The target was a DUF309 domain-containing protein with the sequence: MEKHYQLSDSEFQNKFRECTLDPALFSHEAHLRLTWIHLRKYGLEKACKNLCDQIQQFDRVHGKGDKFNMTVTIAAVNAVNHFIQKSRSTNFSEFLIEFPRLKHSFKKLISYHYSIDIFNSEKARIKYIEPDLLAFN

The starting minibinder had the sequence: MTIEEYKEKYKDAKVLNVEYEDTYDAVAVILKNKNGKILEVSTGPEGYEDFLNKIVIGAEYEEEDEIKTLYLILSNGFKIGILLQYEDDDPEW

Predicted structure:
Amino acid sequence: MEKHYQLSDSEFQNKFRECTLDPALFSHEAHLRLTWIHLRKYGLEKACKNLCDQIQQFDRVHGKGDKFNMTVTIAAVNAVNHFIQKSRSTNFSEFLIEFPRLKHSFKKLISYHYSIDIFNSEKARIKYIEPDLLAFN
Amino acid sequence: MTIEEYKEKYKDAKVLNVEYEDTYDAVAVILKNKNGKILEVSTGPEGYEDFLNKIVIGAEYEEEDEIKTLYLILSNGFKIGILLQYEDDDPEW
């Protein structure tokens, strides 16, 4: 079990927003947790904005400010939103057990939406590219 | 990970759960390996109704063009195809 689960959802969200979360804790699973929290609290549009703003700021504080990928981030928020709409879970841990592909097949899930590899596209990293295959729903 | 490491990862694993997702026409397969670790893979829907409770008894690697596939061979002879180019438990975003 990852150490970020020692924080409540509120503590986790606040520490990330304030850039005081240990960057070693911001794993793929922690990214999904943050996304789930914002989608549940604020809905799709605000979650997209918050994730983009806060991940960029977190990278600027703890990294070099050059890792943020706008297209992958927005695609991830939309992918999590899809599964939230189908979910019966009341917390994030149950949510991941309900939809394990978000953790274990994330790149494959994204690949259904894009004909290009958005994880390795500088264009996709800088500016949001709309899906050219399956639309988000 | 090397191909042999992937084969060892799934050796003797038991299929605990199988879930079809209609939006993607894809199947999530939950396995428990010989050490009790829970593993999860995504595969296509062909034959998935026959995966549950089966044991991985072998694996075959296939590479055609740039597509790298590991086939987990189940105790009933059915196969779970895994696209290794998408196997990444820690993607960056």

All structures and effects on binding described here were computed in silico rather than measured.

The first variant changed binder Glu21 to Lys. On the first strand, the glutamate had formed a salt bridge with target Lys86 and rested against target Arg101. Introduced into the binder, the edit compromised the predicted affinity, and the starting design was retained. The variant could not be placed on the target with confidence, plausibly because a positive charge now faced two basic residues.

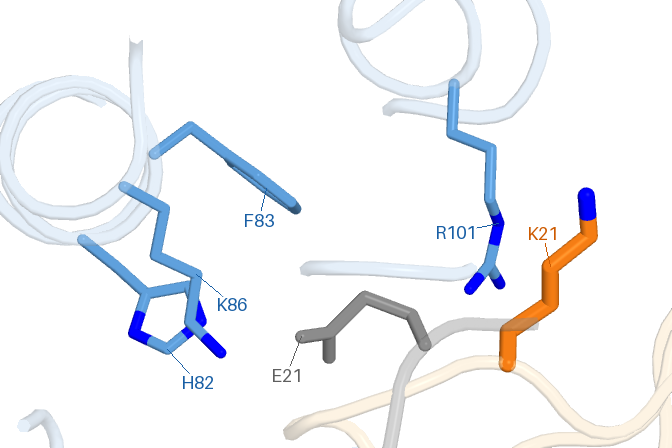
Binder Glu21 to Lys, with the old side chain in gray, the new one in orange, and target His82, Phe83, Lys86 and Arg101 in blue. In every panel, a dashed line is a polar contact in that particular model; the text counts only contacts that most of the models share.

The next edit, Glu21 to Pro, replaced the same partner of target Lys86 and Arg101. The model suggested that this left affinity lower than before, and it offered no reliable binding arrangement. Loss of the acid was again a likely cause, although proline, which lacks a backbone amide hydrogen, may also have disturbed the strand.

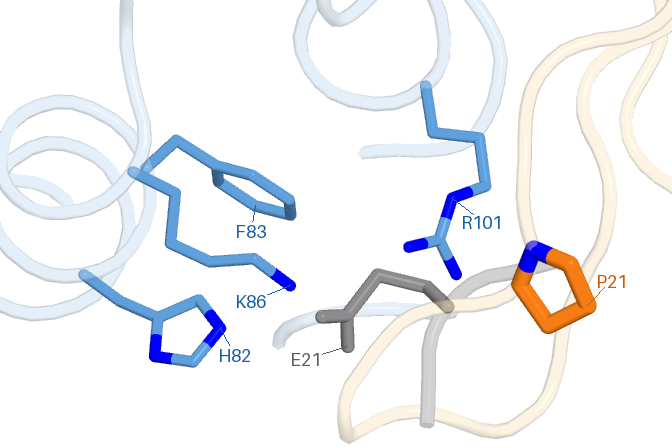
Binder Glu21 to Pro, shown with target His82, Phe83, Lys86 and Arg101.

On the binder's second strand, Ala26 to Phe enlarged a small residue that lay against target Tyr112. In the prediction the edit seemed neutral for binding, and it was not kept. The geometry of this complex was uncertain, so whether the two aromatic rings met could not be established.

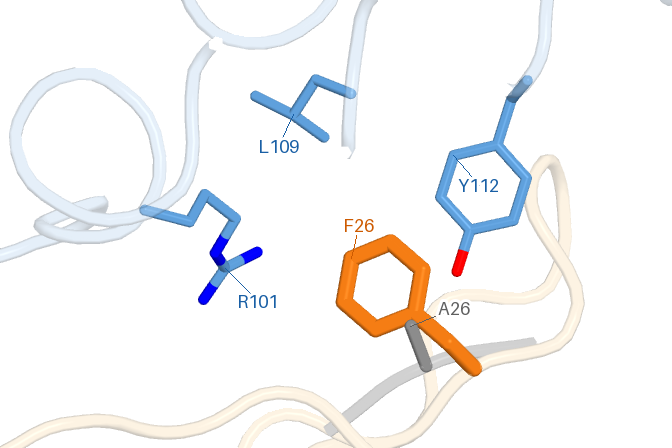
Binder Ala26 to Phe, shown with target Arg101, Leu109 and Tyr112.

Further along that strand, binder Ala28 was in contact with target Arg101. Binding was evaluated for Ala28 to Arg, which was predicted to hurt it. No dependable structure of the complex emerged, but repulsion between the new arginine and the target's own offered a reasonable explanation.

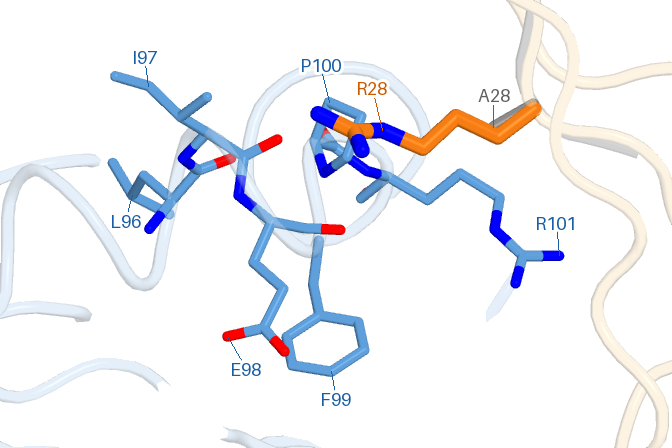
Binder Ala28 to Arg, with the variant laid onto the earlier design's pose beside target Glu98, Phe99, Pro100 and Arg101.

In the binder's C-terminal loop, Asp89 to Glu lengthened a side chain that had formed a hydrogen bond with target His104. With this edit, the complex was expected to be about as stable as before, and the starting design stayed in place. The glutamate lost the bond and only grazed target Lys107, which suggested that the bond had contributed little.

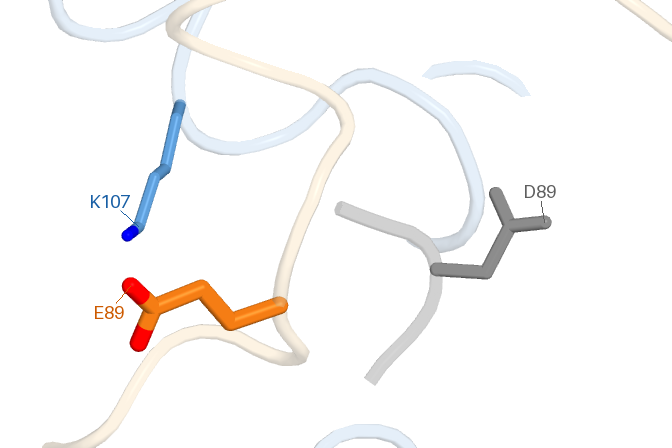
Binder Asp89 to Glu, with the old binder laid onto the new pose beside target Lys107.

Asp89 to Ser instead exchanged that partner of target His104 for a small, uncharged residue. Given this edit, predicted binding stayed level, and the serine was not adopted. Its contacts could not be assigned reliably, but the two variants together implied that neither charge nor exact length mattered much at binder position 89.

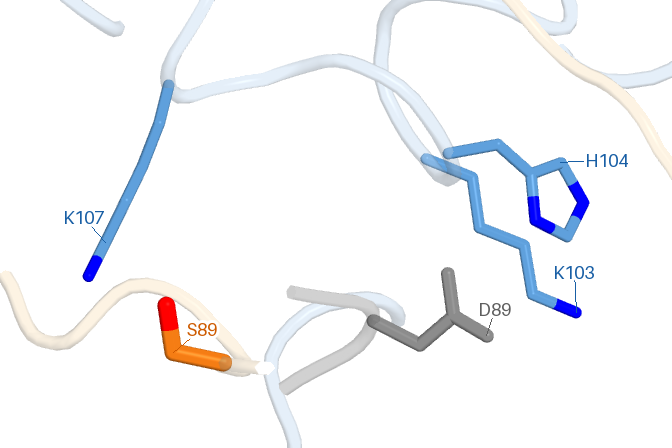
Binder Asp89 to Ser, with the variant laid onto the earlier design's pose beside target Lys103, His104 and Lys107.

The neighbouring loop residue, binder Asp90, made only glancing contact with target His28. Once introduced, Asp90 to Leu gave a poorer computed affinity and no well-defined complex. So marginal a contact did not explain the loss, though a hydrophobic side chain may have suited this polar loop less well than an acid.

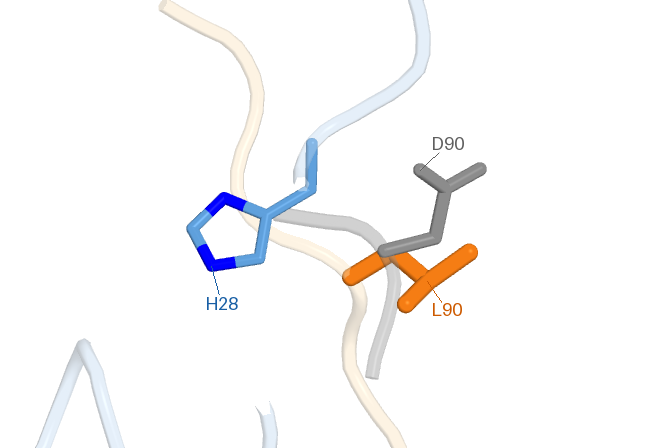
Binder Asp90 to Leu, shown with target His28.

Glu21 to Asn put a shorter, neutral amide in place of the binder acid that paired with target Lys86 and leaned on target Arg101. According to the model, affinity was left lower than in the starting design. The variant's placement was unresolved, but the result suggested that polarity alone could not stand in for the charge and reach of glutamate.

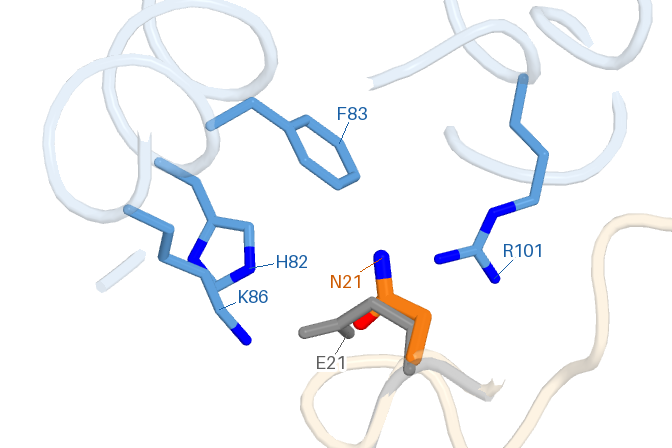
Binder Glu21 to Asn, with the variant laid onto the earlier design's pose beside target His82, Phe83, Lys86 and Arg101.

Pro91 to Asp altered a residue of the binder's C-terminal loop that nestled against target His28, Phe106 and Lys107. The edit appeared to hurt modelled binding, and no trustworthy arrangement was obtained. Proline offers a nonpolar ring and restrains the backbone, and aspartate probably replaced neither property.

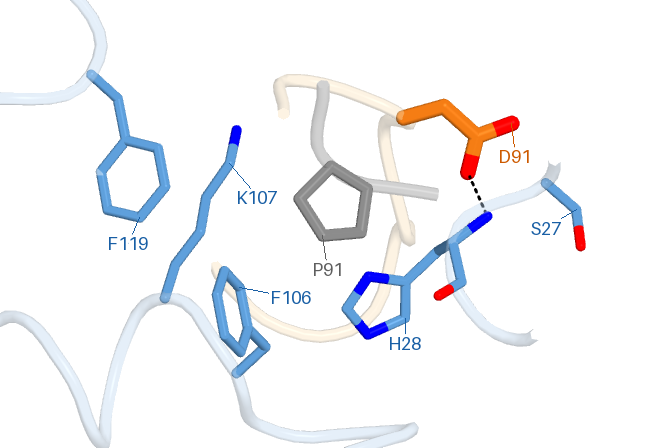
Binder Pro91 to Asp, shown with target Ser27, His28, Phe106, Lys107 and Phe119.

The binder's terminal residue, Trp93, sat among target His28, His31, Leu32, Val72, Thr73, Ala76 and Phe106, with a hydrogen bond to His28 and a backbone hydrogen bond to His31. When Trp93 to His was evaluated, it weakened predicted binding, leaving the starting design as the best design so far. The histidine's contacts remained uncertain, but its smaller, more polar ring was unlikely to fill this largely hydrophobic pocket as the indole had.

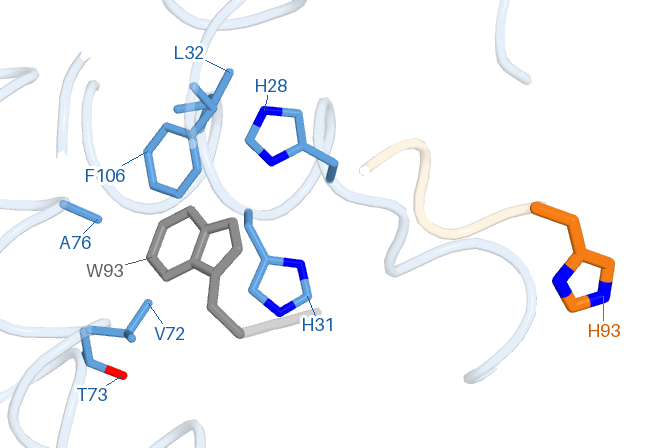
Binder Trp93 to His, with the variant laid onto the earlier design's pose among target His28, His31, Leu32, Val72, Thr73, Ala76 and Phe106.

Asp90 to Glu added a methylene group to the binder loop acid that brushed target His28. Once the binder acquired this edit, the complex was predicted to be more stable, and the variant became the best design so far. Glu90 formed a hydrogen bond with the backbone of target His28, while also approaching the like charge of target Glu2. In this setting, the new bond may have outweighed the repulsion.

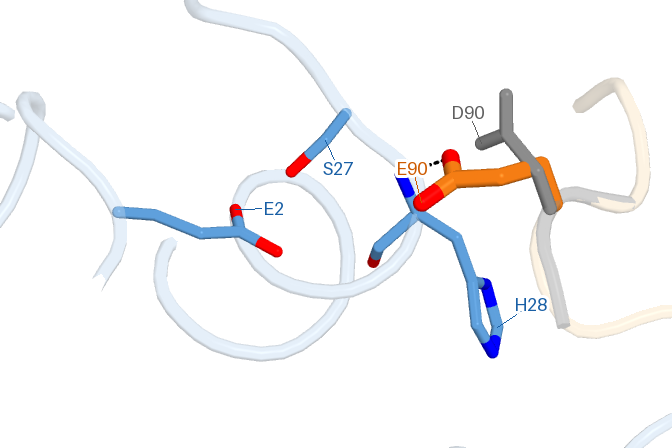
Binder Asp90 to Glu, shown with target Glu2, Ser27 and His28.

With Glu90 carried forward, binder Glu21 lay against target Arg101 and formed its salt bridge with that residue. Given Glu21 to Ile, computed binding dropped, and the edit was discarded. The binder had no clearly determined position on the target. Since isoleucine generally suits strands, the simplest reading was that it shared the defect of lysine, proline and asparagine: none offered a negative charge to this basic patch.

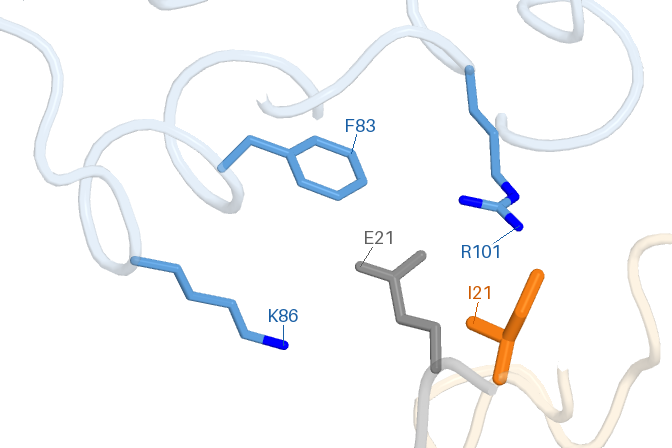
Binder Glu21 to Ile, shown with target Phe83, Lys86 and Arg101.

On the third strand, Glu40 to Tyr replaced an acid that rested on target Pro100 and Arg101. Introduced into the binder, it greatly improved the predicted affinity, and this variant became the best design so far. Tyr40 kept both contacts and also reached target His104. Elsewhere, binder Thr23 gained a hydrogen bond to target His82, and binder Trp93 lost contact with target Phe106. A broad aromatic ring probably complemented the proline and histidine rings better than a flexible acid had.

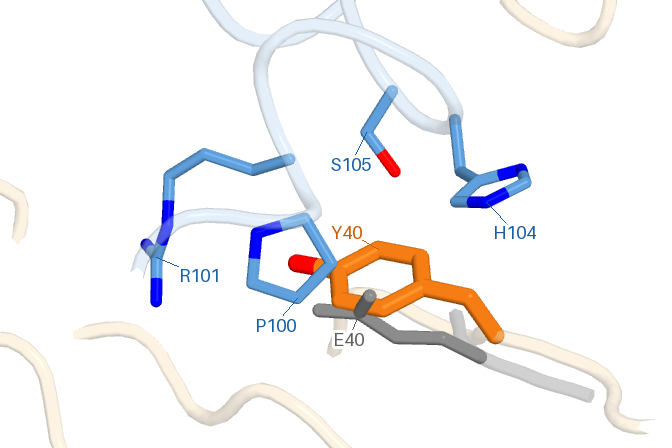
Binder Glu40 to Tyr, shown with target Pro100, Arg101, His104 and Ser105.

Pro91 to Asp was then made in the binder carrying Tyr40 and Glu90, where the proline still met target His28, Phe106 and Lys107. The model indicated lower affinity than before, so proline was retained. Of those partners the aspartate kept only His28, and binder Glu90 lost its bond to that residue's backbone, although binder Trp93 regained contact with target Phe106. The proline thus appeared both to supply packing and to hold its neighbour in position.

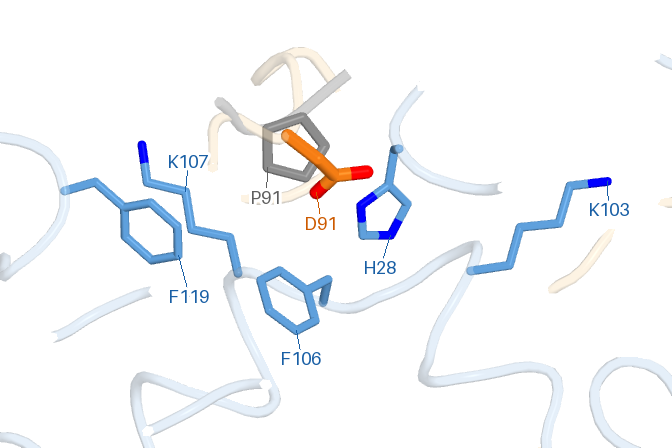
Binder Pro91 to Asp, shown with target His28, Lys103, Phe106, Lys107 and Phe119.

Ala28 to Met extended a second-strand residue of the binder that by now scarcely reached target Arg101. In the prediction it seemed to help binding substantially, and it joined Tyr40 and Glu90 in the best design so far. Met28 packed against target Pro100 and Arg101, while binder Ser42 gained a hydrogen bond to that arginine and binder Tyr40 ceased to touch it. Methionine probably filled space beside the proline and the arginine's aliphatic stem, without the positive charge that Ala28 to Arg had brought.

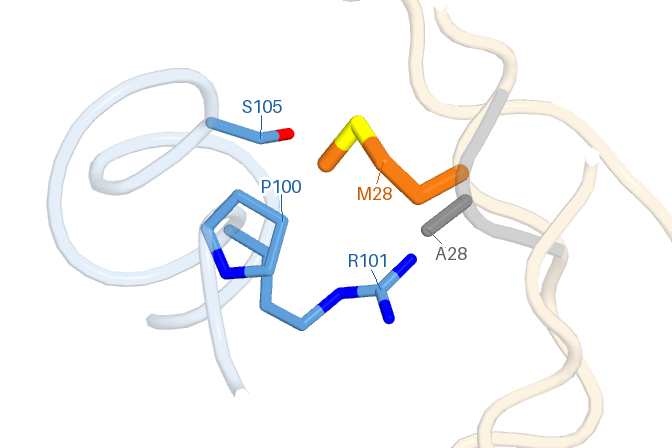
Binder Ala28 to Met, shown with target Pro100, Arg101 and Ser105.

Binder Glu19, on the first strand, lay at the very limit of contact with target Glu98 and Pro100. Binding was computed for Glu19 to Leu, which neither helped nor hurt and was not carried forward. The leucine settled against target Pro100, binder Pro91 gained contact with target Phe119, and binder Glu90 no longer lay near target Glu2. However, binder Asp88 lost its packing and salt bridge with target Lys107, so gains and losses may have cancelled.

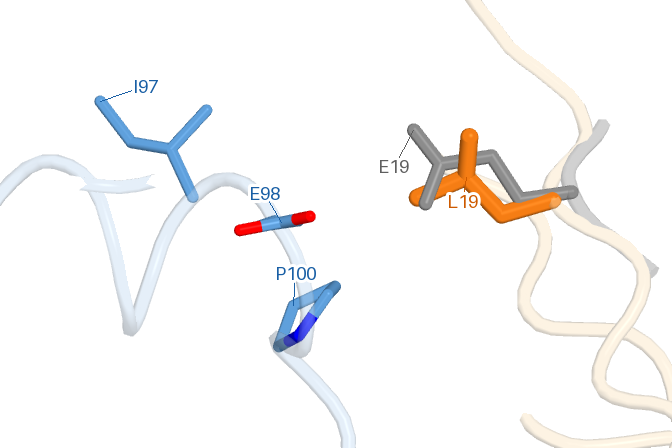
Binder Glu19 to Leu, shown with target Ile97, Glu98 and Pro100.

Glu90 to Asp restored the binder's original loop residue, replacing the glutamate that bonded to the backbone of target His28 and lay near target Glu2. With this edit, the complex was expected to remain about as stable, and Glu90 was kept. The aspartate made the same hydrogen bond without approaching Glu2. Either acid could apparently serve once Met28 and Tyr40 were present, so the earlier advantage of glutamate seemed to depend on context.

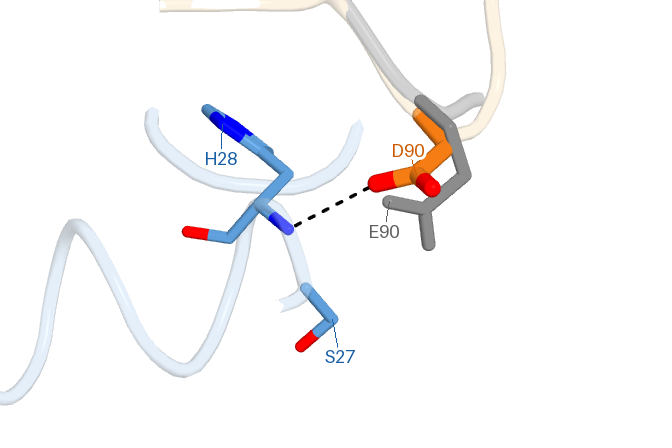
Binder Glu90 to Asp, shown with target Ser27 and His28.

Tyr24 to Phe removed a hydroxyl from the loop between the binder's first two strands. The tyrosine had contacted target Phe83, Arg101, Leu109, Tyr112, His113 and Leu134, and had formed a hydrogen bond with His113. Predicted binding dropped with this edit, and tyrosine was retained. Phenylalanine kept most of the packing and added target His82, but lost Arg101 and His113, while binder Glu21 parted from target Phe83. The hydroxyl probably anchored the ring through its bond to target His113.

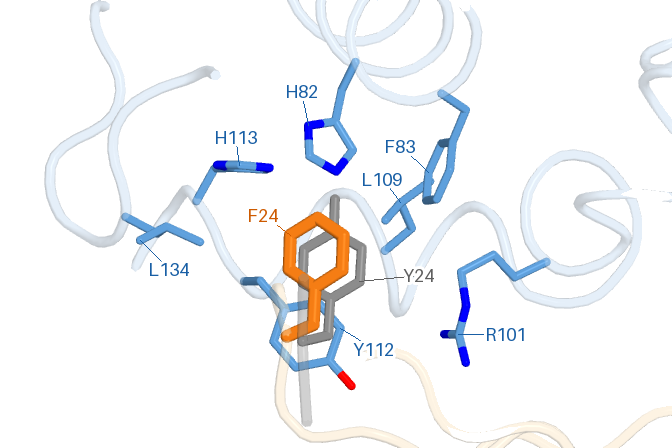
Binder Tyr24 to Phe, shown with target His82, Phe83, Arg101, Leu109, Tyr112, His113 and Leu134.

Tyr86 to Glu placed an acid where an aromatic loop residue had lain across target Lys107, Lys108 and Ser111. Introduced into the binder, the edit reduced the modelled affinity and was not kept. The glutamate made no persistent contact with the target, although binder Glu90 now touched target Ser27 and His28 and was clear of Glu2. Despite their charge, the two lysines seemed to favor a ring against their aliphatic stems over an acid at this position.

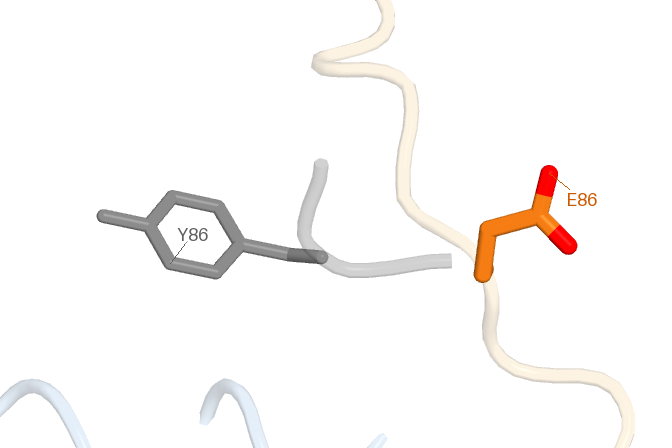
Binder Tyr86 to Glu, with the old binder laid onto the new pose and no target residue close enough to be drawn.

The best design overall combined Ala28 to Met, Glu40 to Tyr and Asp90 to Glu. It was predicted to bind far better than the starting design, and its interface was modelled with confidence.

Its sequence was: MTIEEYKEKYKDAKVLNVEYEDTYDAVMVILKNKNGKILYVSTGPEGYEDFLNKIVIGAEYEEEDEIKTLYLILSNGFKIGILLQYEDDEPEW

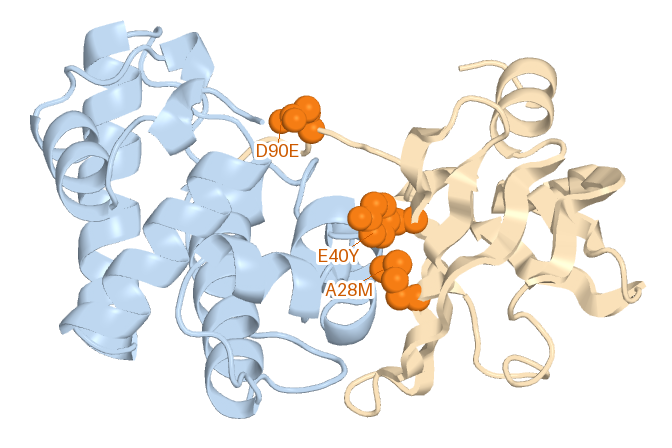
The whole final complex, with the target in pale blue, the binder in pale orange and the side chains that differ from the start as orange spheres.

Taken together, the predictions favored large, uncharged side chains against target Pro100, Arg101 and His104, where methionine at binder position 28 and tyrosine at position 40 gave the greatest gains. They also favored glutamate at binder position 21 facing target Lys86 and Arg101, tyrosine at 24 with its hydroxyl bonded to target His113, and tyrosine at 86 across target Lys107 and Lys108. At the binder's C-terminus, they preferred either acid at 90, proline at 91, and tryptophan at 93 in the pocket around target His28 and Leu32. Binder positions 19, 26 and 89 tolerated the edits tried without benefiting from them. The predictions disfavored removing the acid at binder position 21 or 90, placing a positive charge beside target Arg101, dropping the hydroxyl of binder Tyr24, shrinking binder Trp93 to histidine, and trading the rings at binder positions 86 and 91 for acids, even with target lysines close by.